User: The target here is an Arc-like DNA binding domain-containing protein from Paracoccaceae, and the binder is a 67-residue minibinder. The target sequence, which may be one domain of the protein, is: MSDGKPGRGSDQFALRLPDGMRDRIKAAADTNNRSMNAEIVATLERAYPVPKRASDFDKVISQVMADGVTRSIERPDTTVYFSKTEDGRVILDVVDNAEIRDT
The starting binder is: RRESVRFYFESDGLSERAIERALARIVEDEEELEELLRLMEEYVRMSDRFLRKLARVRRRVAARLAA

Predicted complex (target, then binder):
């Protein structure tokens, strides 16, 4: 397990490639203007993405769609309001907290 | 003066800069950005012109979050 220290090749192992695969990877890397290592890592990231976790946006929108009650998510300088329209869509209002704060 | 931005159908009047600032203030990382954009495409009616602006802005916001 990596400790988050910056550095190249922090996790590595040897990989044997079938005949012809090295050349195909090289060609793709050249097309994408990056090293073979970068090409392989990008491909693996697509095949094995970091698991998605539920976001606050997904939860809030689901609740708004279910009952039609306007809800918000607060950020340090900004608040986002989520409202349901009569035709079943969502409006996002991104508002500067200085404009809405009255305390 | 007004710092509010509304995302709803026919938001074609929003500049790329306004969109960029709004998104950067409400998402905390690239994962949240991509999730918010998918949810907007699903639930917020947007014009083709606005969607093309959003695609360009997405790259700039992602770069800011990665920095």
């Amino acid at each position: 397990m990596s400790d988050g220290k910056p550095g190249r090749g922090s996790d590595q192992f040897a990989l044997r490639l079938p005949d012809g695969m090295r050349d195909r990877i090289k060609a793709a890397a050249d097309t994408n203007n990056r090293s073979m290592n970068a090409e392989i890592v990008a491909t693996l990231e697509r095949a094995y993405p970091v698991p998605k976790r539920a976001s606050d946006f997904d939860k809030v929108i689901s609740q708004v769609m279910a009952d039609g009650v306007t809800r918000s998510i607060e950020r340090p300088d900004t608040t986002v309001y989520f409202s349901k329209t009569e035709d079943g869509r969502v409006i996002l209002d991104v508002v500067d907290n200085a404009e809405i704060r009255d305390t | 003066r007004r710092e509010s931005v509304r995302f709803y159908f026919e938001s074609d009047g929003l500049s790329e800069r306004a969109i960029e600032r709004a998104l950067a203030r409400i998402v905390e990382d690239e994962e949240e950005l991509e999730e918010l954009l998918r949810l907007m495409e699903e639930y917020v009616r947007m014009s083709d012109r606005f969607l093309r602006k959003l695609a360009r802005v997405r790259r700039r916001v992602a770069a800011r979050l990665a920095a």
How does this starting design sit on the target?

Reply: Its first strand pairs with a target strand. Binder V5 and F7 form backbone H-bonds with target V94 and L92, while binder R6 makes a salt bridge with target D93. In helix 1, A22 and I26 lie against target V94, I26 also reaches target V80, and R25 rests on target T78. In helix 2, E32, L36 and L39 gather around target F57, E32 also makes a salt bridge with target R75, and Y43 covers target I61, M65 and V90. One awkward spot is binder E3, close to target D96, which is also negative. All the structures are computed, and every change in binding is a prediction, not a measurement.

User: Take that design as the template. What does a mutant with E32->D and V44->F do?

Reply: Predicted binding is weaker, so the template stays as it is. D32 keeps both of E32's contacts, the one with target F57 and the salt bridge with target R75. In the loop after helix 2, F44 gains contact with target V90 and L92, but nearby binder M40 loses its contact with L92. These contacts don't clearly explain the drop, and the two substitutions can't be separated.

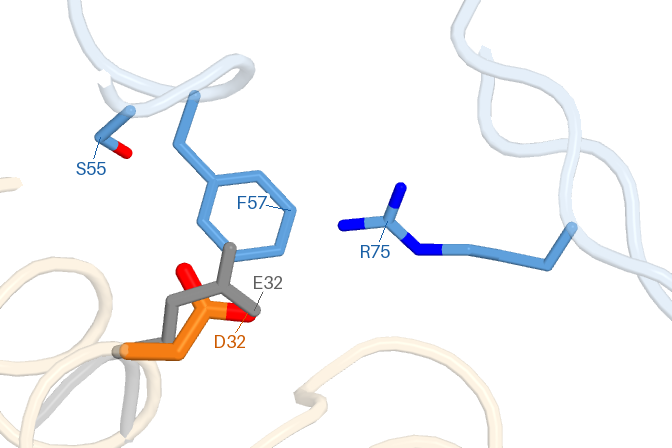
Binder E32->D near target S55, F57 and R75, with the old side chain gray, the new one orange and the target's residues blue. These views use one predicted model apiece and draw its polar contacts as dashes; the text follows the consensus of the predictions, so the two can differ.

User: And E3->Y, A22->D and E32->K together?

Reply: This mutant is strongly disfavored by the calculation, and the template is kept. The model can't place it reliably, so there are no new contacts to read. In the template, E3 touches target D96, A22 rests on target V94, and E32 pairs with target R75. K32 would bring a positive charge to positive R75, which may be part of the problem, but the blame can't be divided among the three.

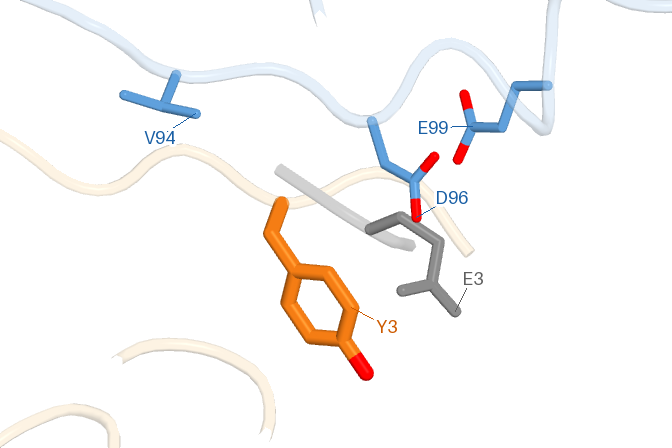
Binder E3->Y near target V94, D96 and E99.

User: What about E28->R, in the loop after helix 1, with L51->R in helix 3?

Reply: The pair is predicted to strengthen binding, and both substitutions enter the template. E28 makes a salt bridge with target R75. R28 gives that up for one with target D56, yet still lies along R75 despite the like charge. Binder R21 also gains a salt bridge with target D96. Position 51 has no steady contact before or after. Added positive charge near the target's acids may be what helps.

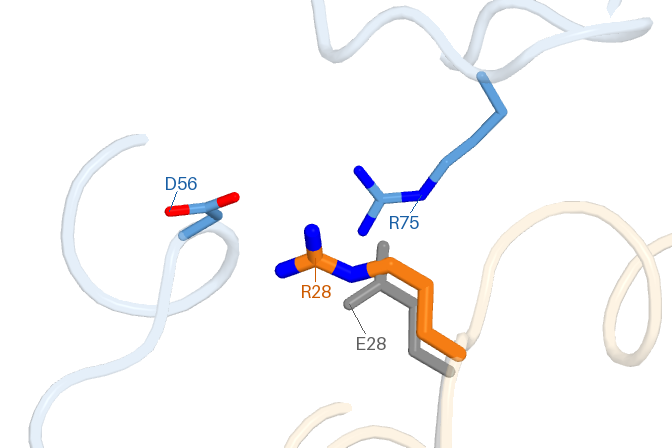
Binder E28->R near target D56 and R75.

User: Next, R2->W, Y8->M and Y43->T?

Reply: Affinity is expected to fall sharply, so none of these is kept. W2 does gain contact with target V94, V95 and D96, and M8 touches target I91 as lightly as Y8 did. The heavier loss is at position 43: Y43 covers target I61, M65 and V90 and has a backbone H-bond with V90, whereas T43 makes only slight contact. Salt bridges from binder R21 to target D96 and from R45 to target D87 also vanish. A likely factor is that T is too small to replace the aromatic ring.

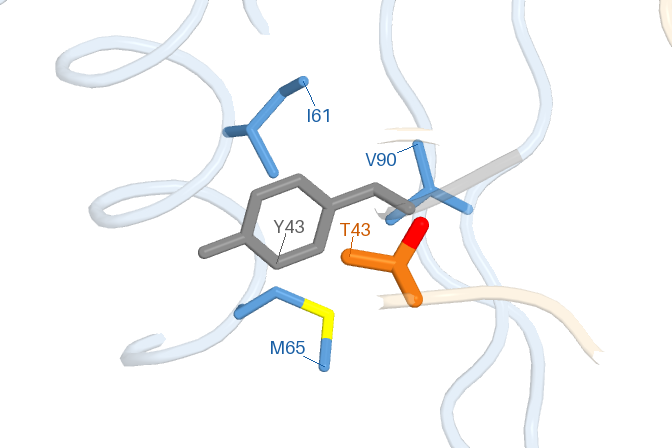
Binder Y43->T near target I61, M65 and V90.

User: Now V5->I and R6->V in the strand, with I26->W at the end of helix 1?

Reply: The calculation puts this mutant far below the template, which remains unchanged. Its pose is too uncertain to interpret. What is at stake is clear from the template: V5's backbone pairing with target V94, R6's salt bridge with target D93, and I26's place against target V80 and V94. V6 has no charge to offer D93, a plausible contributor, though the trial can't isolate it.

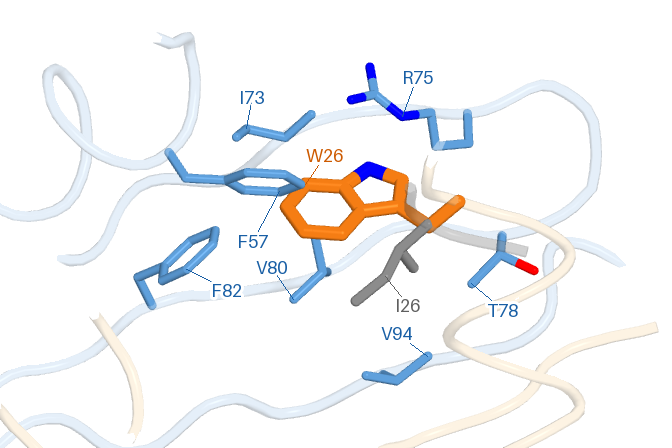
Binder I26->W, laid onto the earlier design's pose, near target F57, R75, V80 and V94.

User: Then S4->H and F7->L in the strand, plus E42->I in helix 2?

Reply: The trio is predicted to stabilize the complex, and all three join the template. H4 keeps S4's contact with target V95 and adds an H-bond to target D93. L7 keeps the backbone pairing with target L92 and touches both L92 and V94. E42 has only a slight contact with target R89, while I42 settles against target E45 and R46, with a backbone H-bond to R46. Binder Y8 also reaches target T85, though R21 loses its salt bridge with target D96. The wider contact at 4 and 42 probably helps, but no single substitution can claim the gain.

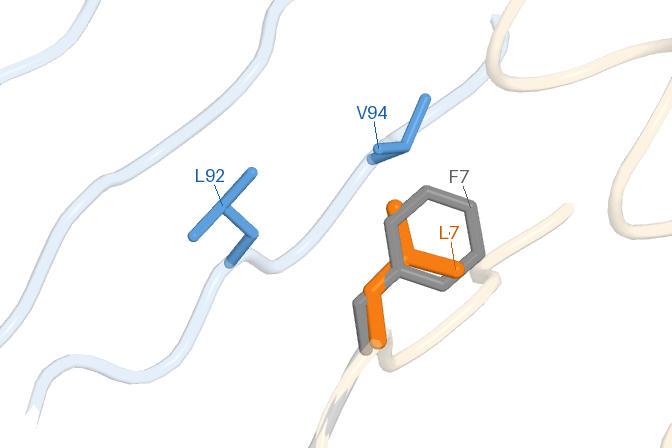
Binder F7->L near target L92 and V94, with the old binder laid onto the new pose.

User: How about R1->K, I26->E and R38->K?

Reply: Predicted binding is much weaker, and the template stands. No dependable pose comes out. In the template, R1 and R38 have only slight contacts, with target E99 and E45, and K would keep their charge. I26 is more deeply involved, lying against target T78, V80 and V94. A charged E there is a poor match for the two valines, so I26->E is the leading suspect, not a proven cause.

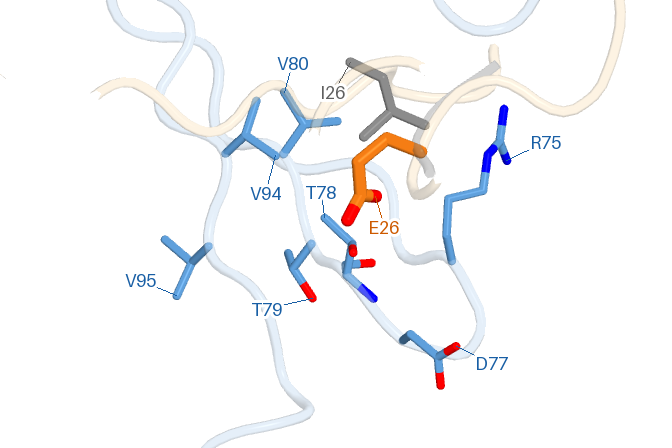
Binder I26->E, laid onto the earlier design's pose, near target R75, T78, V80 and V94.

User: And R6->N with R51->F?

Reply: The complex is predicted to be less stable, so the template keeps both arginines. R6 has a salt bridge with target D93 and rests on target I91, but N6 makes only slight contacts there. R51, now engaged, has a side-chain H-bond to the backbone of target N33 and lies against target R34, and F51 loses all of that. Losing the positive charge beside D93 probably matters, though the change at 51 may share the blame.

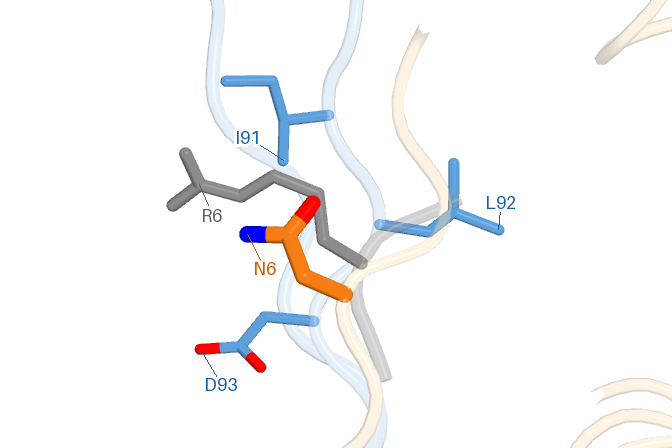
Binder R6->N near target I91, L92 and D93.

User: What happens with R25->I, I42->K and R45->Y?

Reply: This combination is heavily disfavored by the calculation and is dropped. Its pose can't be trusted, so only the template's contacts are informative. There, R25 makes salt bridges with target D77 and D96, I42 rests on target E45 and R46, and R45 makes a salt bridge with target D87. Two of the three substitutions remove a positive charge that faces target acids, which may well be costly.

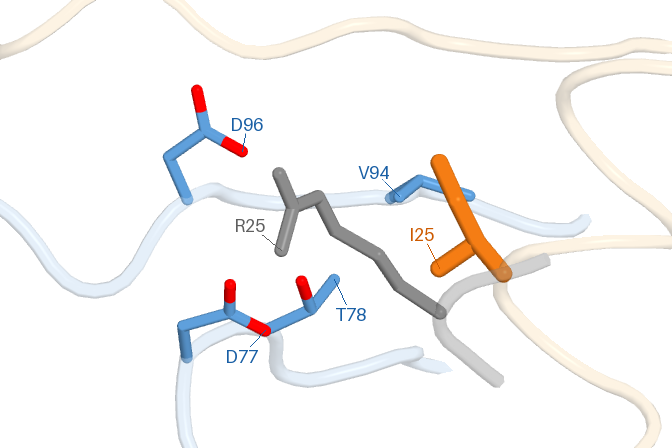
Binder R25->I near target D77, T78, V94 and D96.

User: Suppose L7 goes back to F, with L39->I and Y43->E?

Reply: That is predicted to weaken binding greatly, and the template is unchanged. F7 loses the backbone pairing with target L92 in this model. I39 keeps L39's contacts with target F57, D58 and I61. E43 gains a salt bridge with target R46 and keeps the backbone H-bond with target V90, but no longer covers target M65. A charged side chain probably suits this greasy patch less well than Y, although the three changes arrive together.

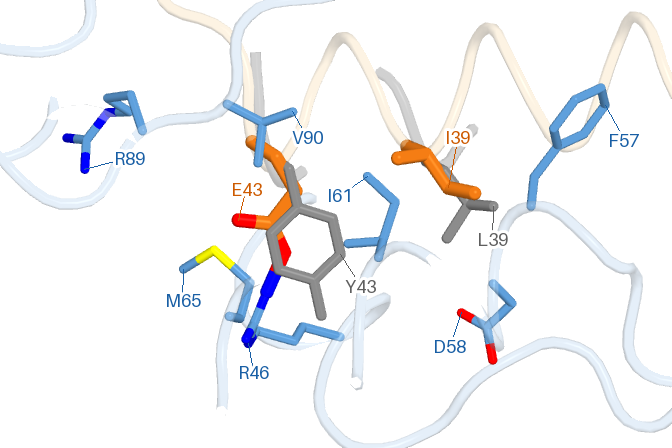
Binder Y43->E and L39->I near target R46, F57, I61, M65 and V90.

User: And Y8->G with V44->M, both in loops?

Reply: Predicted binding is essentially level with the template, which therefore stays. G8 gives up most of Y8's contact with target T85, V90 and I91. M44 touches its surroundings about as lightly as V44, and binder M40 loses target L92. So much lost contact for so little change suggests that Y8's side chain contributes little, unless M44 compensates.

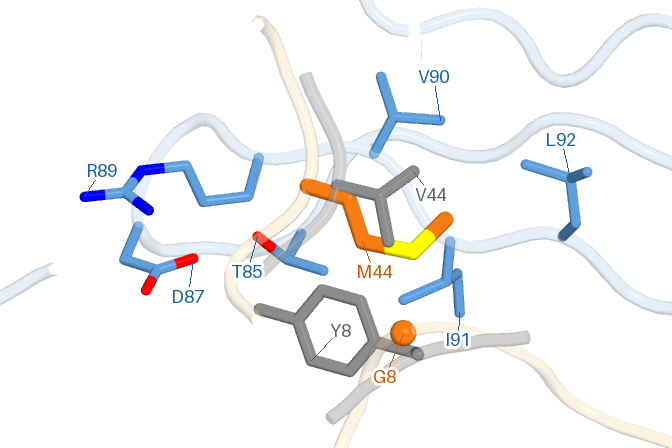
Binder Y8->G and V44->M near target T85, V90, I91 and L92.

User: L7->F again, now paired with R28->G?

Reply: The calculation sees no real difference, so L7 and R28 remain in the template. F7 keeps the backbone pairing with target L92 and the contacts with L92 and V94. G28 loses R28's contact with target R75, and binder A22 loses target V94, while binder R45 gains contact with target R89. Either both positions are forgiving or small effects cancel. L and F are both hydrophobic, which may be why they interchange here.

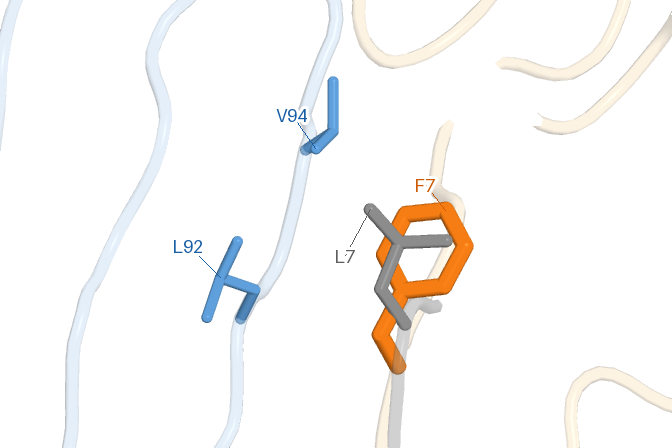
Binder L7->F near target L92 and V94, with the old binder laid onto the new pose.

User: Now Y8->M, R28->W and R45->Y?

Reply: Affinity is expected to be far lower, and the template holds. M8 keeps target I91 but loses T85 and V90. W28 rests on target R75 and P76, so it is not short of contact. R45, however, gives up its salt bridge with target D87 and its side-chain H-bond to the backbone of target T31, and Y45 finds only target R89 instead. That lost charge pairing is a reasonable suspect, but not an isolated one.

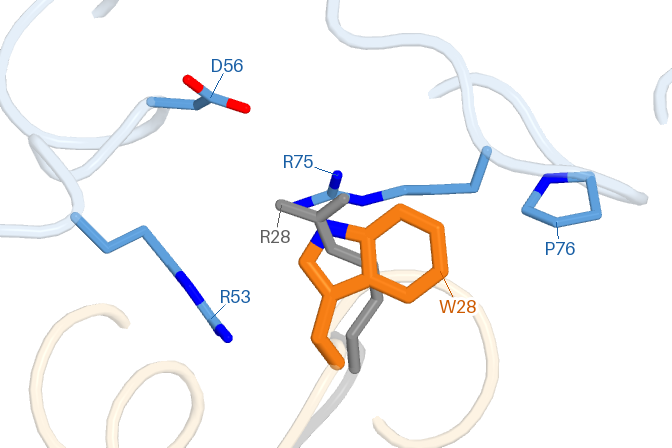
Binder R28->W near target R53, D56, R75 and P76.

User: What about R6->Q, E32->S and E35->M?

Reply: The mutant is predicted to bind much more weakly, so nothing carries over. The model settles on no reliable arrangement. Q6 and S32 are both uncharged, so neither can replace the template's salt bridges, R6 with target D93 and E32 with target R75. That double loss may be central. E35 sits close to target D58, a like-charge contact that M35 would remove, but any benefit is not enough to show.

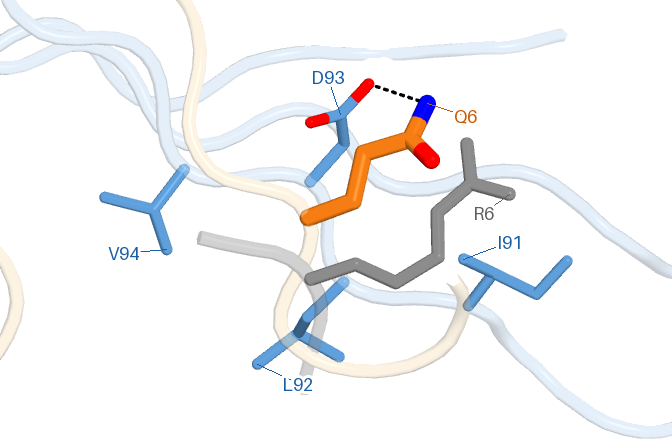
Binder R6->Q near target I91, L92, D93 and V94.

User: E32->D again, with L36->Y one turn further along helix 2?

Reply: Predicted binding drops steeply, and the template keeps E32 and L36. There is no trustworthy pose to compare. Both template residues lie against target F57, and E32 also pairs with target R75. Y is larger and more polar than L, so it may fit poorly beside F57, but D32 is present too and the pair can't be untangled.

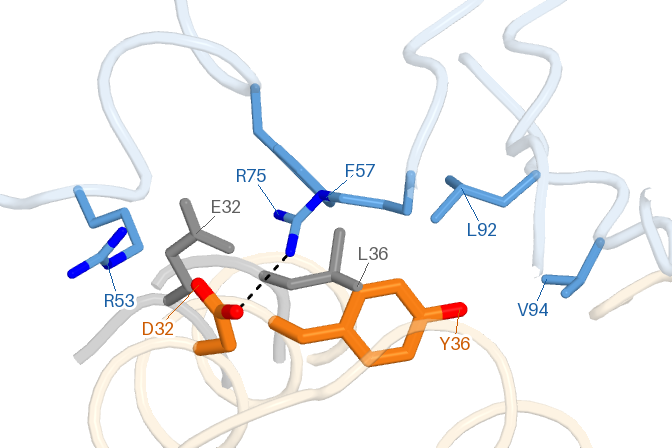
Binder E32->D and L36->Y near target F57, R75, L92 and V94.

User: And R2->P, Y8->G and R51->Q?

Reply: Binding is predicted to hold steady, with no gain to carry forward. P2 keeps target E99 but loses I100. G8 has no steady contact, and Q51 loses R51's hold on target N33 and R34. Binder V44 picks up target V90. These losses at the edges of the interface seem to cost little, perhaps because the central contacts remain.

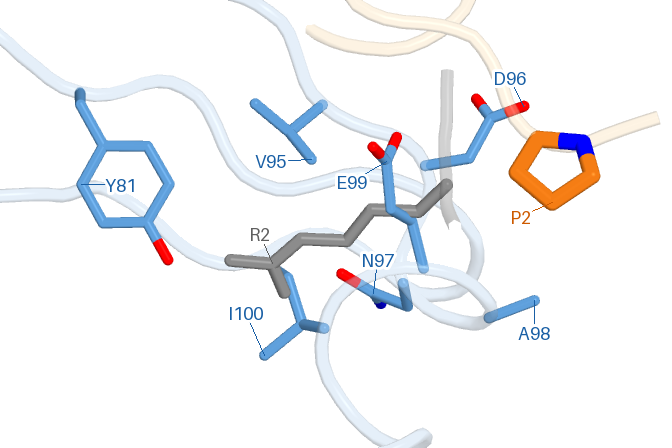
Binder R2->P near target V95, D96, E99 and I100.

User: F9->Y and R38->H?

Reply: The two leave predicted affinity about where it was, and the template is not replaced. F9 rests on target N33, and Y9 touches it more lightly. R38 and H38 both have only a slight contact with target E45. Binder Y8 gains target R89. With so little contact at either site to begin with, a flat result is unsurprising.

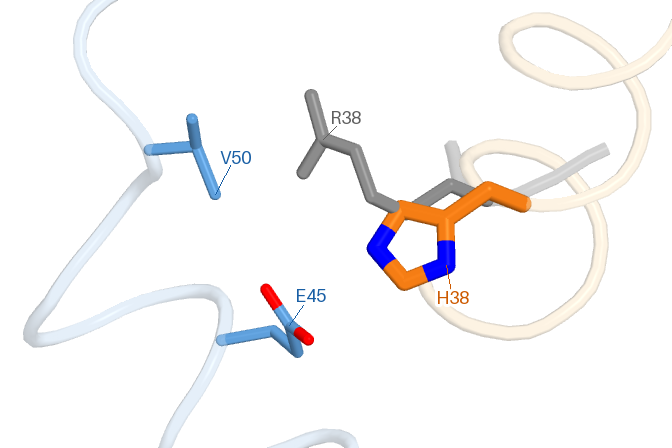
Binder R38->H near target E45 and V50.

User: Then R6->E, A22->W and R38->K?

Reply: The calculation disfavors this mutant, so the template stays. E6 still touches target D93, but as one negative charge beside another, which probably hurts. W22 keeps target V94 and adds L92, yet neighboring binder I26 loses V94. K38 comes close to target K52, another like-charge pair. Binder E3 also loses its backbone H-bond with target D96. The three effects can't be weighed separately.

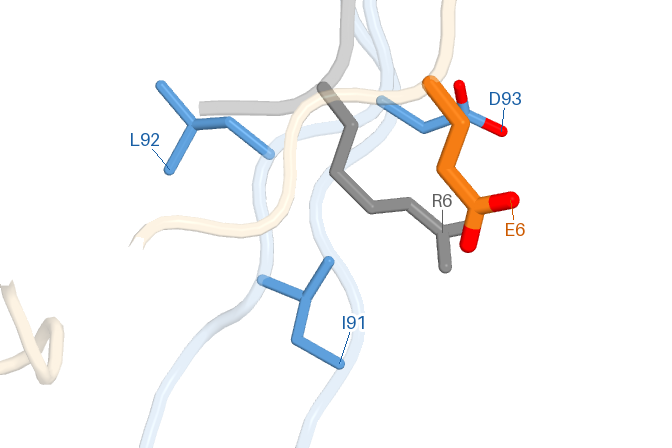
Binder R6->E near target I91, L92 and D93.

User: And E3->A with E10->D?

Reply: This pair is predicted to enhance binding, and both substitutions enter the template. A3 keeps the backbone H-bond with target D96 and rests on D96 and E99, without E3's negative charge. Binder R21 regains its salt bridge with D96, and Y8 reaches target R89. Position 10 has no steady contact before or after. Relief of the charge clash at position 3 is the likeliest reason, though D10 can't be excluded.

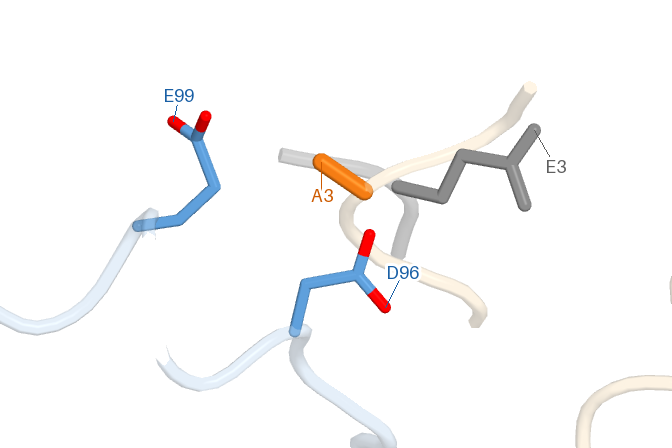
Binder E3->A near target D96 and E99.

User: Which design is best overall, and how does it differ from the start?

Reply: The last template is the best, with predicted binding much stronger than the starting design's. It carries E3->A, S4->H, F7->L, E10->D, E28->R, E42->I and L51->R. Its sequence is: RRAHVRLYFDSDGLSERAIERALARIVRDEEELEELLRLMEIYVRMSDRFRRKLARVRRRVAARLAA

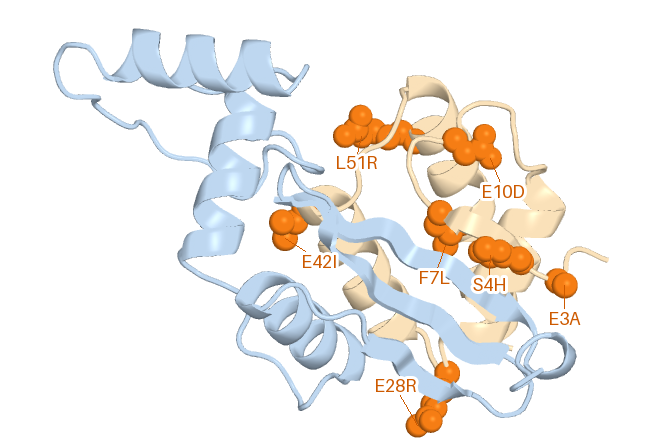
The whole final complex, with the target in pale blue, the binder in pale orange and the side chains that differ from the start as orange spheres.

User: So what does this target want from a binder?

Reply: The predictions favor a strand that pairs with target residues 92 to 96, backed by two helices. Within that strand, position 6 wants a positive side chain for target D93: V, N, Q and E all appear in weaker mutants, though always with other changes. Position 7 accepts L or F. Position 3 seems best without a negative charge beside target D96 and E99. A small A serves there, while Y appears only in a failed combination.

On the helices, keep I26 against target V80 and V94, since both W and E coincide with large losses. Small, uncharged A22 looks preferable to D or W. Keep E32 for target R75, as even D does not match it in either combination tried. L36 and L39 offer hydrophobic contact to target F57, and Y43 does the same for I61, M65 and V90, where T and E both fare badly in company. At position 42, hydrophobic I is favored as part of a group, and K appears in a failed one. R25 and R45 are worth keeping for target D77, D96 and D87.

Positions 8, 28 and 51 look more forgiving: G8 is tolerated twice, and G28 and Q51 once each. What to avoid is negative charge near target D93 and D96, lost positive charge facing the target's acids, and polar or charged side chains in the greasy patches. Most of these lessons come from combined substitutions, so they are leanings, not rules.